# An antibody Fv against a DUF3263 domain

The surface our binder covered was mostly helical, with hydrophobic side chains among polar and charged ones and a few loop residues alongside. It belonged to a DUF3263 domain-containing protein from Micrococcales. Every structure and binding effect here came from computation, and none was measured.

The target was: MAILQFERQWWKYAGAKEAAIKELFDMSSTRYYQVLNALIDNPAALAADPMLIKRLRRLRSQRQRTRQARRLGVTV

The starting Fv was: VH: EVQLVESGGGLVQPGGSLRLSCAASGFNVRVSVMHWVRQAPGKGLEWVAYILPFFESTDYADSVKGRFTISADTSKNTAYLQMNSLRAEDTAVYYCARSRIPITIVRTSVRTYWGQGTLVTVSS VL: DIQMTQSPSSLSASVGDRVTITCRASQDISYFLAWYQQKPGKAPKLLIYSADSLESGVPSRFSGSGSGTDFTLTISSLQPEDFATYYCQQAYSLPTTFGQGTKVEIK

Structure prediction before any mutation:
Amino acid sequence: MAILQFERQWWKYAGAKEAAIKELFDMSSTRYYQVLNALIDNPAALAADPMLIKRLRRLRSQRQRTRQARRLGVTV
Amino acid sequence: EVQLVESGGGLVQPGGSLRLSCAASGFNVRVSVMHWVRQAPGKGLEWVAYILPFFESTDYADSVKGRFTISADTSKNTAYLQMNSLRAEDTAVYYCARSRIPITIVRTSVRTYWGQGTLVTVSS
Amino acid sequence: DIQMTQSPSSLSASVGDRVTITCRASQDISYFLAWYQQKPGKAPKLLIYSADSLESGVPSRFSGSGSGTDFTLTISSLQPEDFATYYCQQAYSLPTTFGQGTKVEIK
């Protein structure tokens, strides 16, 4: 699954993720994360790579808390 | 603007070697699918090899497996095809091409960009 | 690998004719199908991508249709410059693969 393989490796190359997503997959960041969120909720993906999926779910929750804190004016 | 410029073709004896280059601009080879496709005189298009540099993933047509090696130098934004143990049937115009990875659960624009080709002739 | 089968292998037609070329994939490739035109001594020229999207600068007499396994390239009124060989290409999975080509000749 190319999107999951991209998530496994991209963090090593910080600063270019959104551009890489557009070049590799022809997707906006918004669309990419919609697809990623659906993938990491899929039981077949969890079975294939439990550590990656658990990490990605944790990062999603952390990002949602940070976004909500910024809307409310609270540093997280 | 996407551009692909192949070079390194020429005349070589059977059993010889050549290295083809594909200099790319307008996109990042590191995060692309790079292909070599060939066309023998009077024949159709035949896929030869691909590389996805980001994933360090390559594959080859059975007809060239073990003899050809595809690689990329992402710092030069260039892909290569090392051709060893050349045979007469390897005589063809070799095209470099670039594509993206299709994602089937969303509609994306997937098209292939081509260079102008470089001629490789293998004969005695 | 996904096999692409074009039909016919060749055809003869007159200027003004409607020409239809078909391409069948060995499995469902959704809309990830491209059509190319190639003249002798030249690189293939993209006509249609994503099954039905016309490439910039390509005349509107060219159109593509289909999805899944069956695809069609149509030239609504053949012109003298359209005598060429046409190829389909699947861009659904790696490796990308091509039909064997259809040669369109003057009648």
């Amino acid at each position: 699954m190319a999107i999951l393989q991209f998530e496994r490796q991209w963090w090593k190359y910080a600063g270019a993720k959104e551009a890489a997503i557009k070049e590799l997959f022809d997707m906006s960041s918004t669309r990419y994360y919609q697809v990623l969120n659906a993938l990491i909720d899929n039981p077949a993906a969890l079975a294939a790579d439990p550590m990656l999926i658990k990490r990605l779910r944790r990062l999603r929750s952390q990002r949602q808390r940070t976004r909500q804190a910024r809307r409310l004016g609270v540093t997280v | 603007e996407v551009q692909l410029v192949e070079s390194g073709g020429g005349l070589v004896q059977p059993g010889g070697s050549l290295r083809l280059s594909c200099a790319a601009s307008g996109f990042n080879v590191r995060v692309s699918v790079m292909h070599w496709v060939r066309q023998a005189p009077g024949k159709g298009l035949e896929w030869v090899a691909y590389i996805l540099p980001f994933f360090e993933s390559t594959d080859y047509a059975d007809s060239v497996k073990g003899r050809f090696t595809i690689s990329a130098d992402t710092s030069k934004n260039t892909a290569y095809l090392q051709m060893n143990s050349l045979r007469a049937e390897d005589t063809a115009v070799y095209y470099c091409a670039r594509s993206r990875i299709p994602i089937t659960i969303v509609r994306t624009s997937v098209r292939t960009y081509w260079g102008q080709g470089t001629l490789v002739t293998v004969s005695s | 690998d996904i096999q692409m089968t074009q039909s016919p292998s060749s055809l003869s037609a007159s200027v003004g004719d409607r020409v239809t070329i078909t391409c069948r994939a060995s499995q469902d490739i959704s809309y990830f199908l491209a059509w190319y035109q190639q003249k002798p001594g030249k690189a293939p020229k993209l006509l249609i991508y994503s099954a039905d999207s016309l490439e910039s600068g390509v005349p509107s007499r060219f159109s593509g249709s289909g999805s899944g396994t069956d695809f069609t390239l149509t030239i609504s009124s053949l012109q003298p410059e359209d005598f060429a060989t046409y190829y389909c290409q699947q861009a659904y999975s790696l490796p990308t693969t091509f039909g064997q080509g259809t040669k369109v000749e003057i009648k």

Numbering is sequential along each chain. Binder residues carry VH or VL, and unlabelled residues are the target's.

## The heavy-chain loops on the helical face

We began with VH Phe55Pro and VH Ile101Leu, which the prediction placed far below the starting design. VH Phe55 had rested against Gln5, Phe6 and Leu24. VH Ile101 had touched Ala2, Leu24 and Phe25, sharing a backbone hydrogen bond with Leu24. The variant could not be positioned reliably, and neither mutation could be singled out.

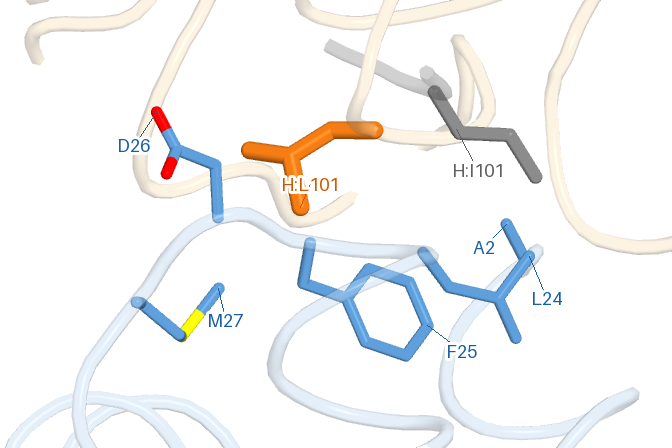
VH Ile101Leu near Ala2, Leu24 and Phe25, with the old side chain gray, the new one orange and target residues blue. Here and below, any dashes link polar atoms that lie close in one sampled model; the text counts only contacts that most of the models share.

VH Asn28Asp with VH Phe54Leu was predicted to make the binder more potent. VH Asp28 kept a backbone hydrogen bond to Glu23 and added a hydrogen bond to Tyr13, while VH Leu54 still covered Phe6, Gln9 and Trp10. Elsewhere, VH Glu56 gained a salt bridge with Lys12, and VH Arg98 a hydrogen bond to the Glu23 backbone. These polar additions plausibly helped, and both mutations were carried forward.

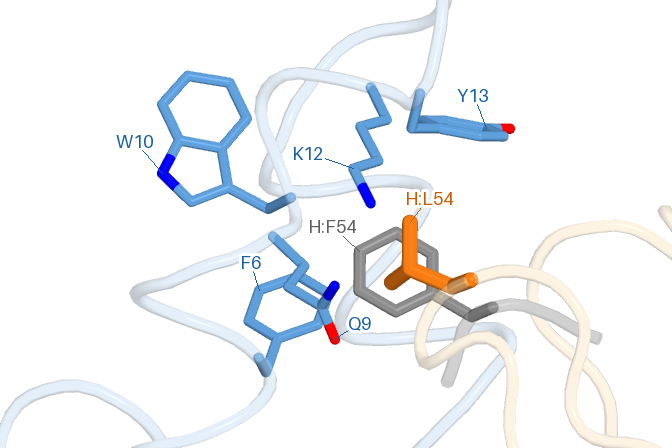
VH Phe54Leu beside Phe6, Gln9 and Trp10.

All told, the variant with VH Leu54Val and VH Ile103Leu was modelled to bind far more weakly than the best design so far. VH Leu54 had lain against Phe6, Gln9 and Trp10, and VH Ile103 against Ile3, Phe25 and Met27. Both replacements were hydrophobic, so shape may have mattered, but no dependable structure emerged to show it.

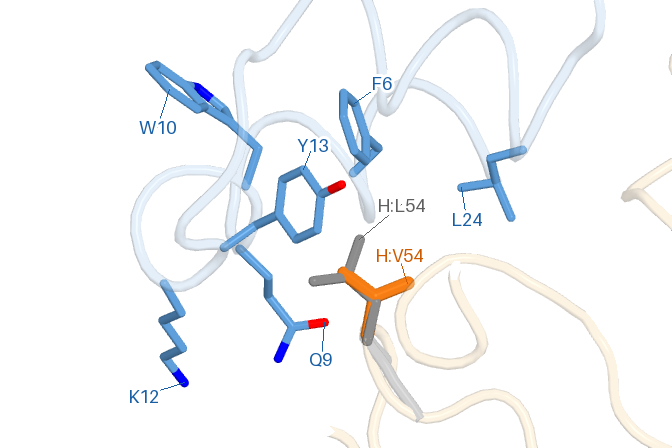
VH Leu54Val near Phe6, Gln9 and Trp10.

VH Leu52Asp with VH Leu54Phe gave a weaker predicted binder. VH Leu52 had grazed Leu24, whereas aspartate found no lasting partner. The restored phenylalanine added Leu24 to its neighbours, but the VH Glu56 salt bridge and the VH Asp28 bond to Glu23 disappeared. Extra packing apparently did not cover the losses.

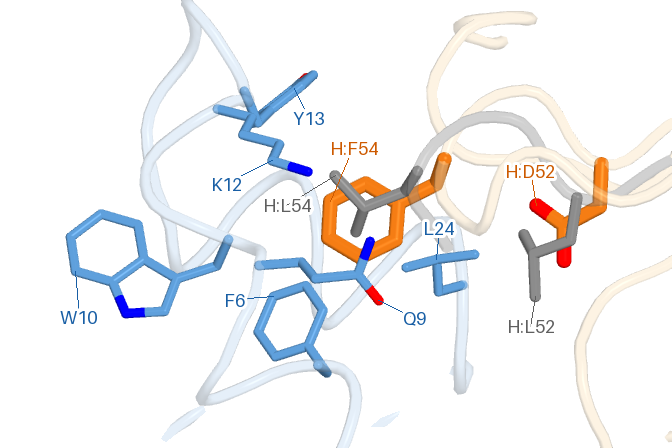
VH Leu54Phe and VH Leu52Asp with Phe6, Trp10 and Leu24.

With VH Phe55Leu alone, binding was expected to go down. Leucine kept Gln5 and Gln9 but let go of Phe6 and Leu24. Although VH Leu52 now met Leu24, the broad ring seemed better suited to this hydrophobic patch.

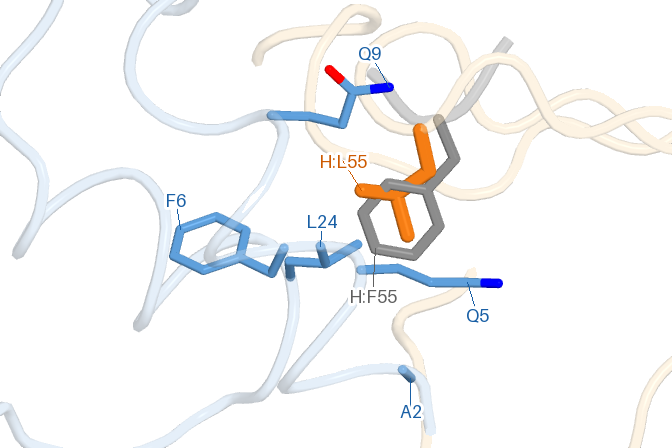
VH Phe55Leu among Gln5, Phe6, Gln9 and Leu24.

## Around Tyr13, Met27 and Val35

The calculation put VH Arg30Met with VH Val31Arg far below the best design so far. Both original residues had touched Tyr13, and the valine also Ala20 and Glu23. Arginine may have been too long for that space, but without a trustworthy pose this remained a guess.

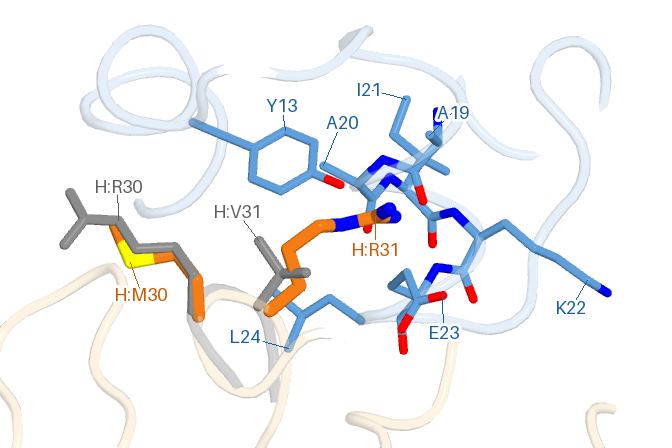
VH Val31Arg and VH Arg30Met, laid onto the earlier design's pose, near Tyr13, Ala20 and Glu23.

VH Val106Ala raised the binder's predicted potency. Valine had touched Met27 and Arg31, and alanine kept only Met27. But look at the neighbours: VH Ile105 gained a backbone hydrogen bond to Arg31, and VH Thr108 reached Met27. A smaller side chain perhaps let the loop settle closer. The mutation was kept.

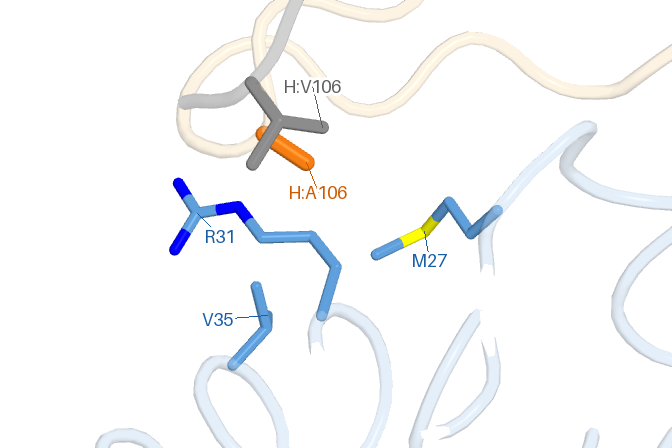
VH Val106Ala beside Met27, Arg31 and Val35.

Taken together, VH Ile105Thr and VL Pro95Lys gave stronger computed binding. VH Ile105 had leaned on Val35 and bonded to Arg31, while threonine merely brushed Val35. VL position 95 had no steady partner on the target before or after, and VH Val31 lost Ala20. The contacts did not explain this gain. Both mutations went forward.

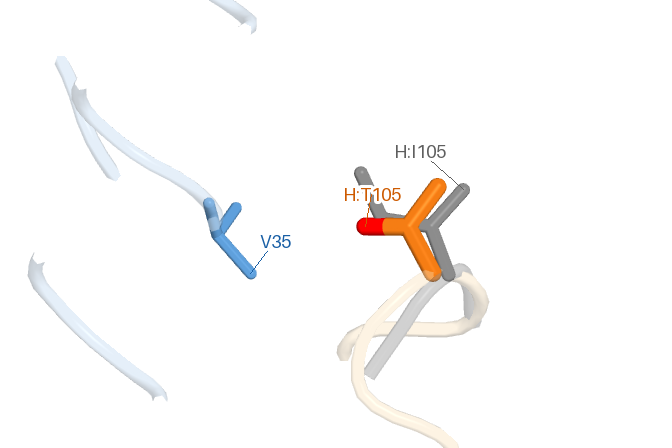
VH Ile105Thr next to Val35.

Set against this new best, VH Ile103Trp was a far weaker binder in the model. Isoleucine had sat against Ile3 and Phe25. Tryptophan kept Ile3 but exchanged Phe25 for Met27 and Val35, and the VH Asp28 bond to Tyr13 vanished. The bulky ring may have shifted the binder's seating.

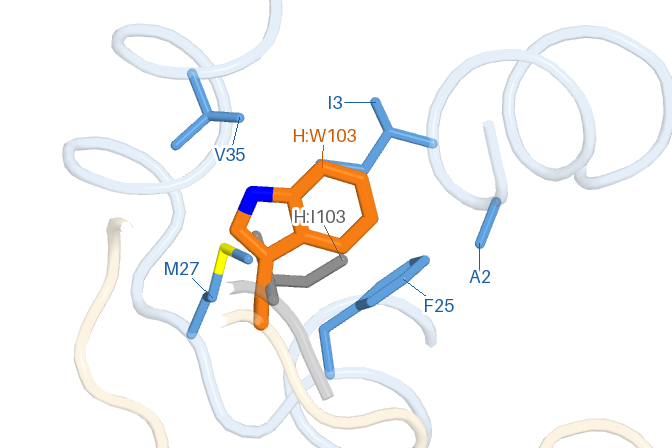
VH Ile103Trp among Ile3, Phe25, Met27 and Val35.

When VH Val31Phe was applied, predicted binding fell. The ring stayed with Tyr13 but traded Glu23 for Ala20. VH Leu54 exchanged Trp10 for Tyr13, and VH Asp28 lost its Tyr13 hydrogen bond, suggesting that bulk here disturbed the neighbours.

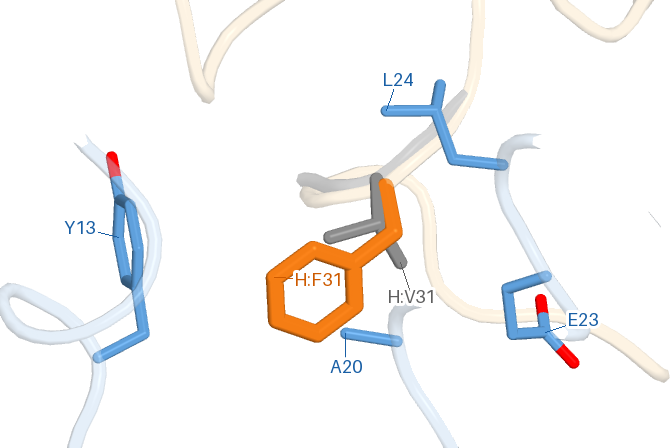
VH Val31Phe near Tyr13, Ala20 and Glu23.

## The patch around Leu24

VH Ile101Tyr with VH Arg107Val came out below the best design so far in predicted binding. Tyrosine preserved the isoleucine's packing and backbone hydrogen bond, and VH position 107 made no steady contact either way. The VH Asp28 bond to Tyr13 was lost, though the local contacts did not show why.

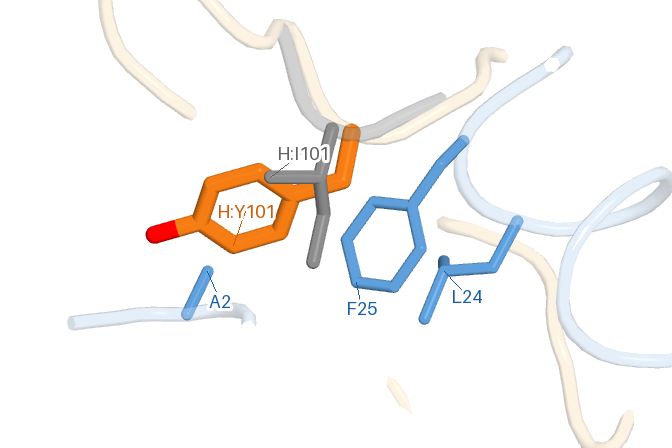
VH Ile101Tyr with Ala2, Leu24 and Phe25.

VH Phe55Met with VH Arg98Ser was expected to leave the binder far less potent. The phenylalanine had spanned Gln5, Phe6, Gln9 and Leu24, and the arginine had formed a salt bridge with Glu23. No reliable complex emerged, but losing both a ring and a charge pair was a plausible cause.

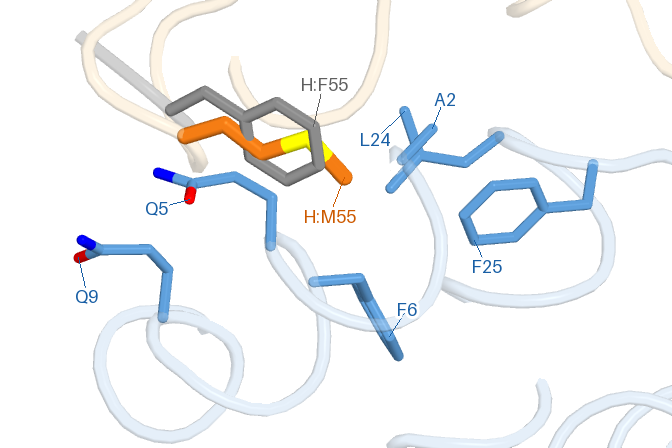
VH Phe55Met near Gln5, Phe6, Gln9 and Leu24.

Overall, the VH Phe55His variant was computed to bind far more weakly. Histidine retained Gln5, Phe6 and Gln9, and even hydrogen-bonded to the Phe6 backbone. Yet, like leucine earlier, it missed Leu24, and VH Asp28 lost its bond to Tyr13. A polar ring seemed a poor substitute for a hydrophobic one.

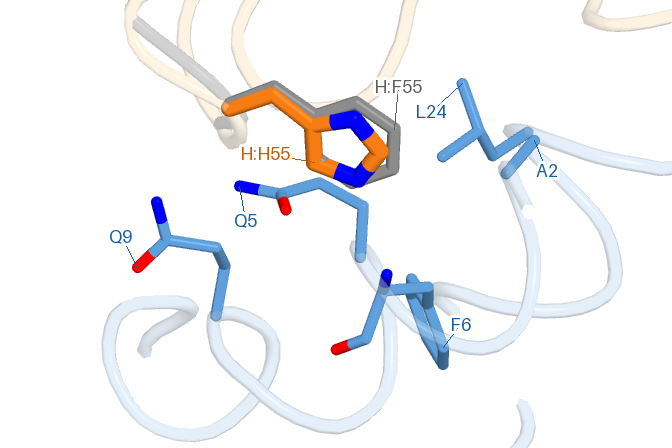
VH Phe55His beside Gln5, Phe6, Gln9 and Leu24.

VH Ser32Asp with VH Ile101Asp made a much weaker predicted binder. The serine had skimmed Glu23 and Leu24, and the isoleucine had nestled against Ala2, Leu24 and Phe25. The variant's placement was uncertain, but negative charges would likely be unwelcome beside a glutamate and a hydrophobic patch.

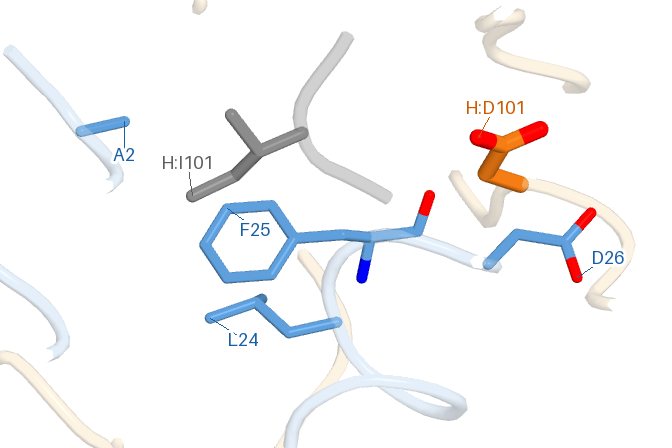
VH Ile101Asp, laid onto the earlier design's pose, near Ala2, Leu24 and Phe25.

With VH Phe55Asn and VH Arg107Asp, modelled binding dropped sharply. VH Arg107 had lacked a steady target partner, whereas VH Phe55 had bridged Phe6 and Leu24. Losing the ring fitted the earlier trials, though this paired change, with no convincing pose, could not establish the cause.

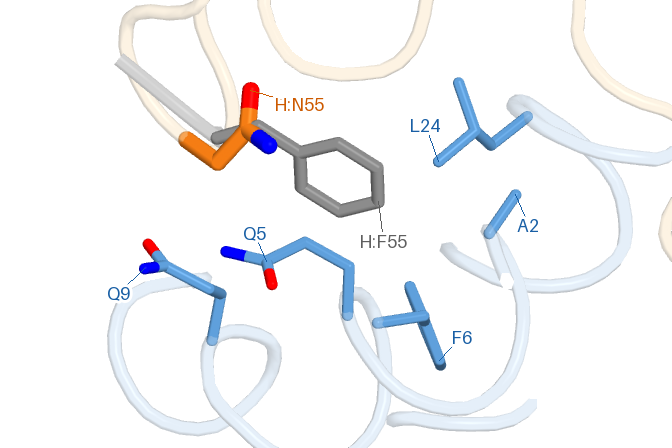
VH Phe55Asn, laid onto the earlier design's pose, near Phe6, Gln9 and Leu24.

## The whole interface

The best design overall carried VH Asn28Asp, VH Phe54Leu, VH Ile105Thr, VH Val106Ala and VL Pro95Lys. Its predicted binding was far better than the starting design's, with moderate confidence in the modelled interface.

Its sequence was: VH: EVQLVESGGGLVQPGGSLRLSCAASGFDVRVSVMHWVRQAPGKGLEWVAYILPLFESTDYADSVKGRFTISADTSKNTAYLQMNSLRAEDTAVYYCARSRIPITTARTSVRTYWGQGTLVTVSS VL: DIQMTQSPSSLSASVGDRVTITCRASQDISYFLAWYQQKPGKAPKLLIYSADSLESGVPSRFSGSGSGTDFTLTISSLQPEDFATYYCQQAYSLKTTFGQGTKVEIK

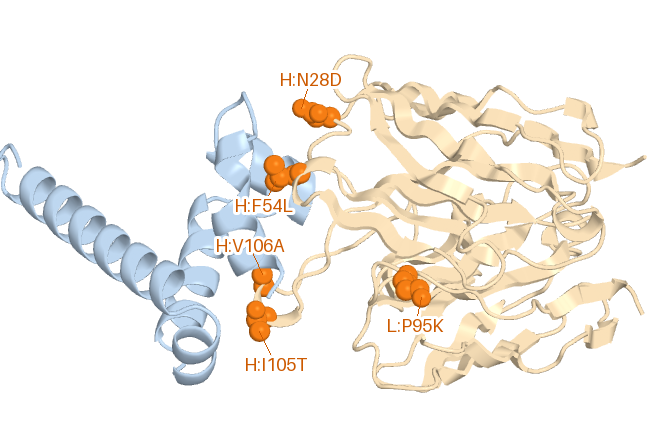
The final complex, with the target pale blue, the binder pale orange and side chains that differ from the start as orange spheres.

So what did this target want? The predictions favored a hydrophobic core: VH Phe55 across Phe6 and Leu24, VH Leu54 against Phe6 and Trp10, VH Ile101 on Leu24 and Phe25 with its backbone hydrogen bond, and VH Ile103 on Ile3 and Phe25. The case was clearest for VH Phe55, since VH positions 54 and 101 changed only in paired mutations.

Around that core, they favored compact side chains, with VH Val31 by Tyr13 and VH Ala106 by Met27. The preferred design also had polar links, from VH Asp28 to Tyr13, VH Glu56 to Lys12, and VH Arg98 and VH Arg100 to Glu23. The things to avoid were replacing VH Phe55, putting large rings at VH positions 31 or 103 and, more tentatively, bringing acidic side chains close to Leu24.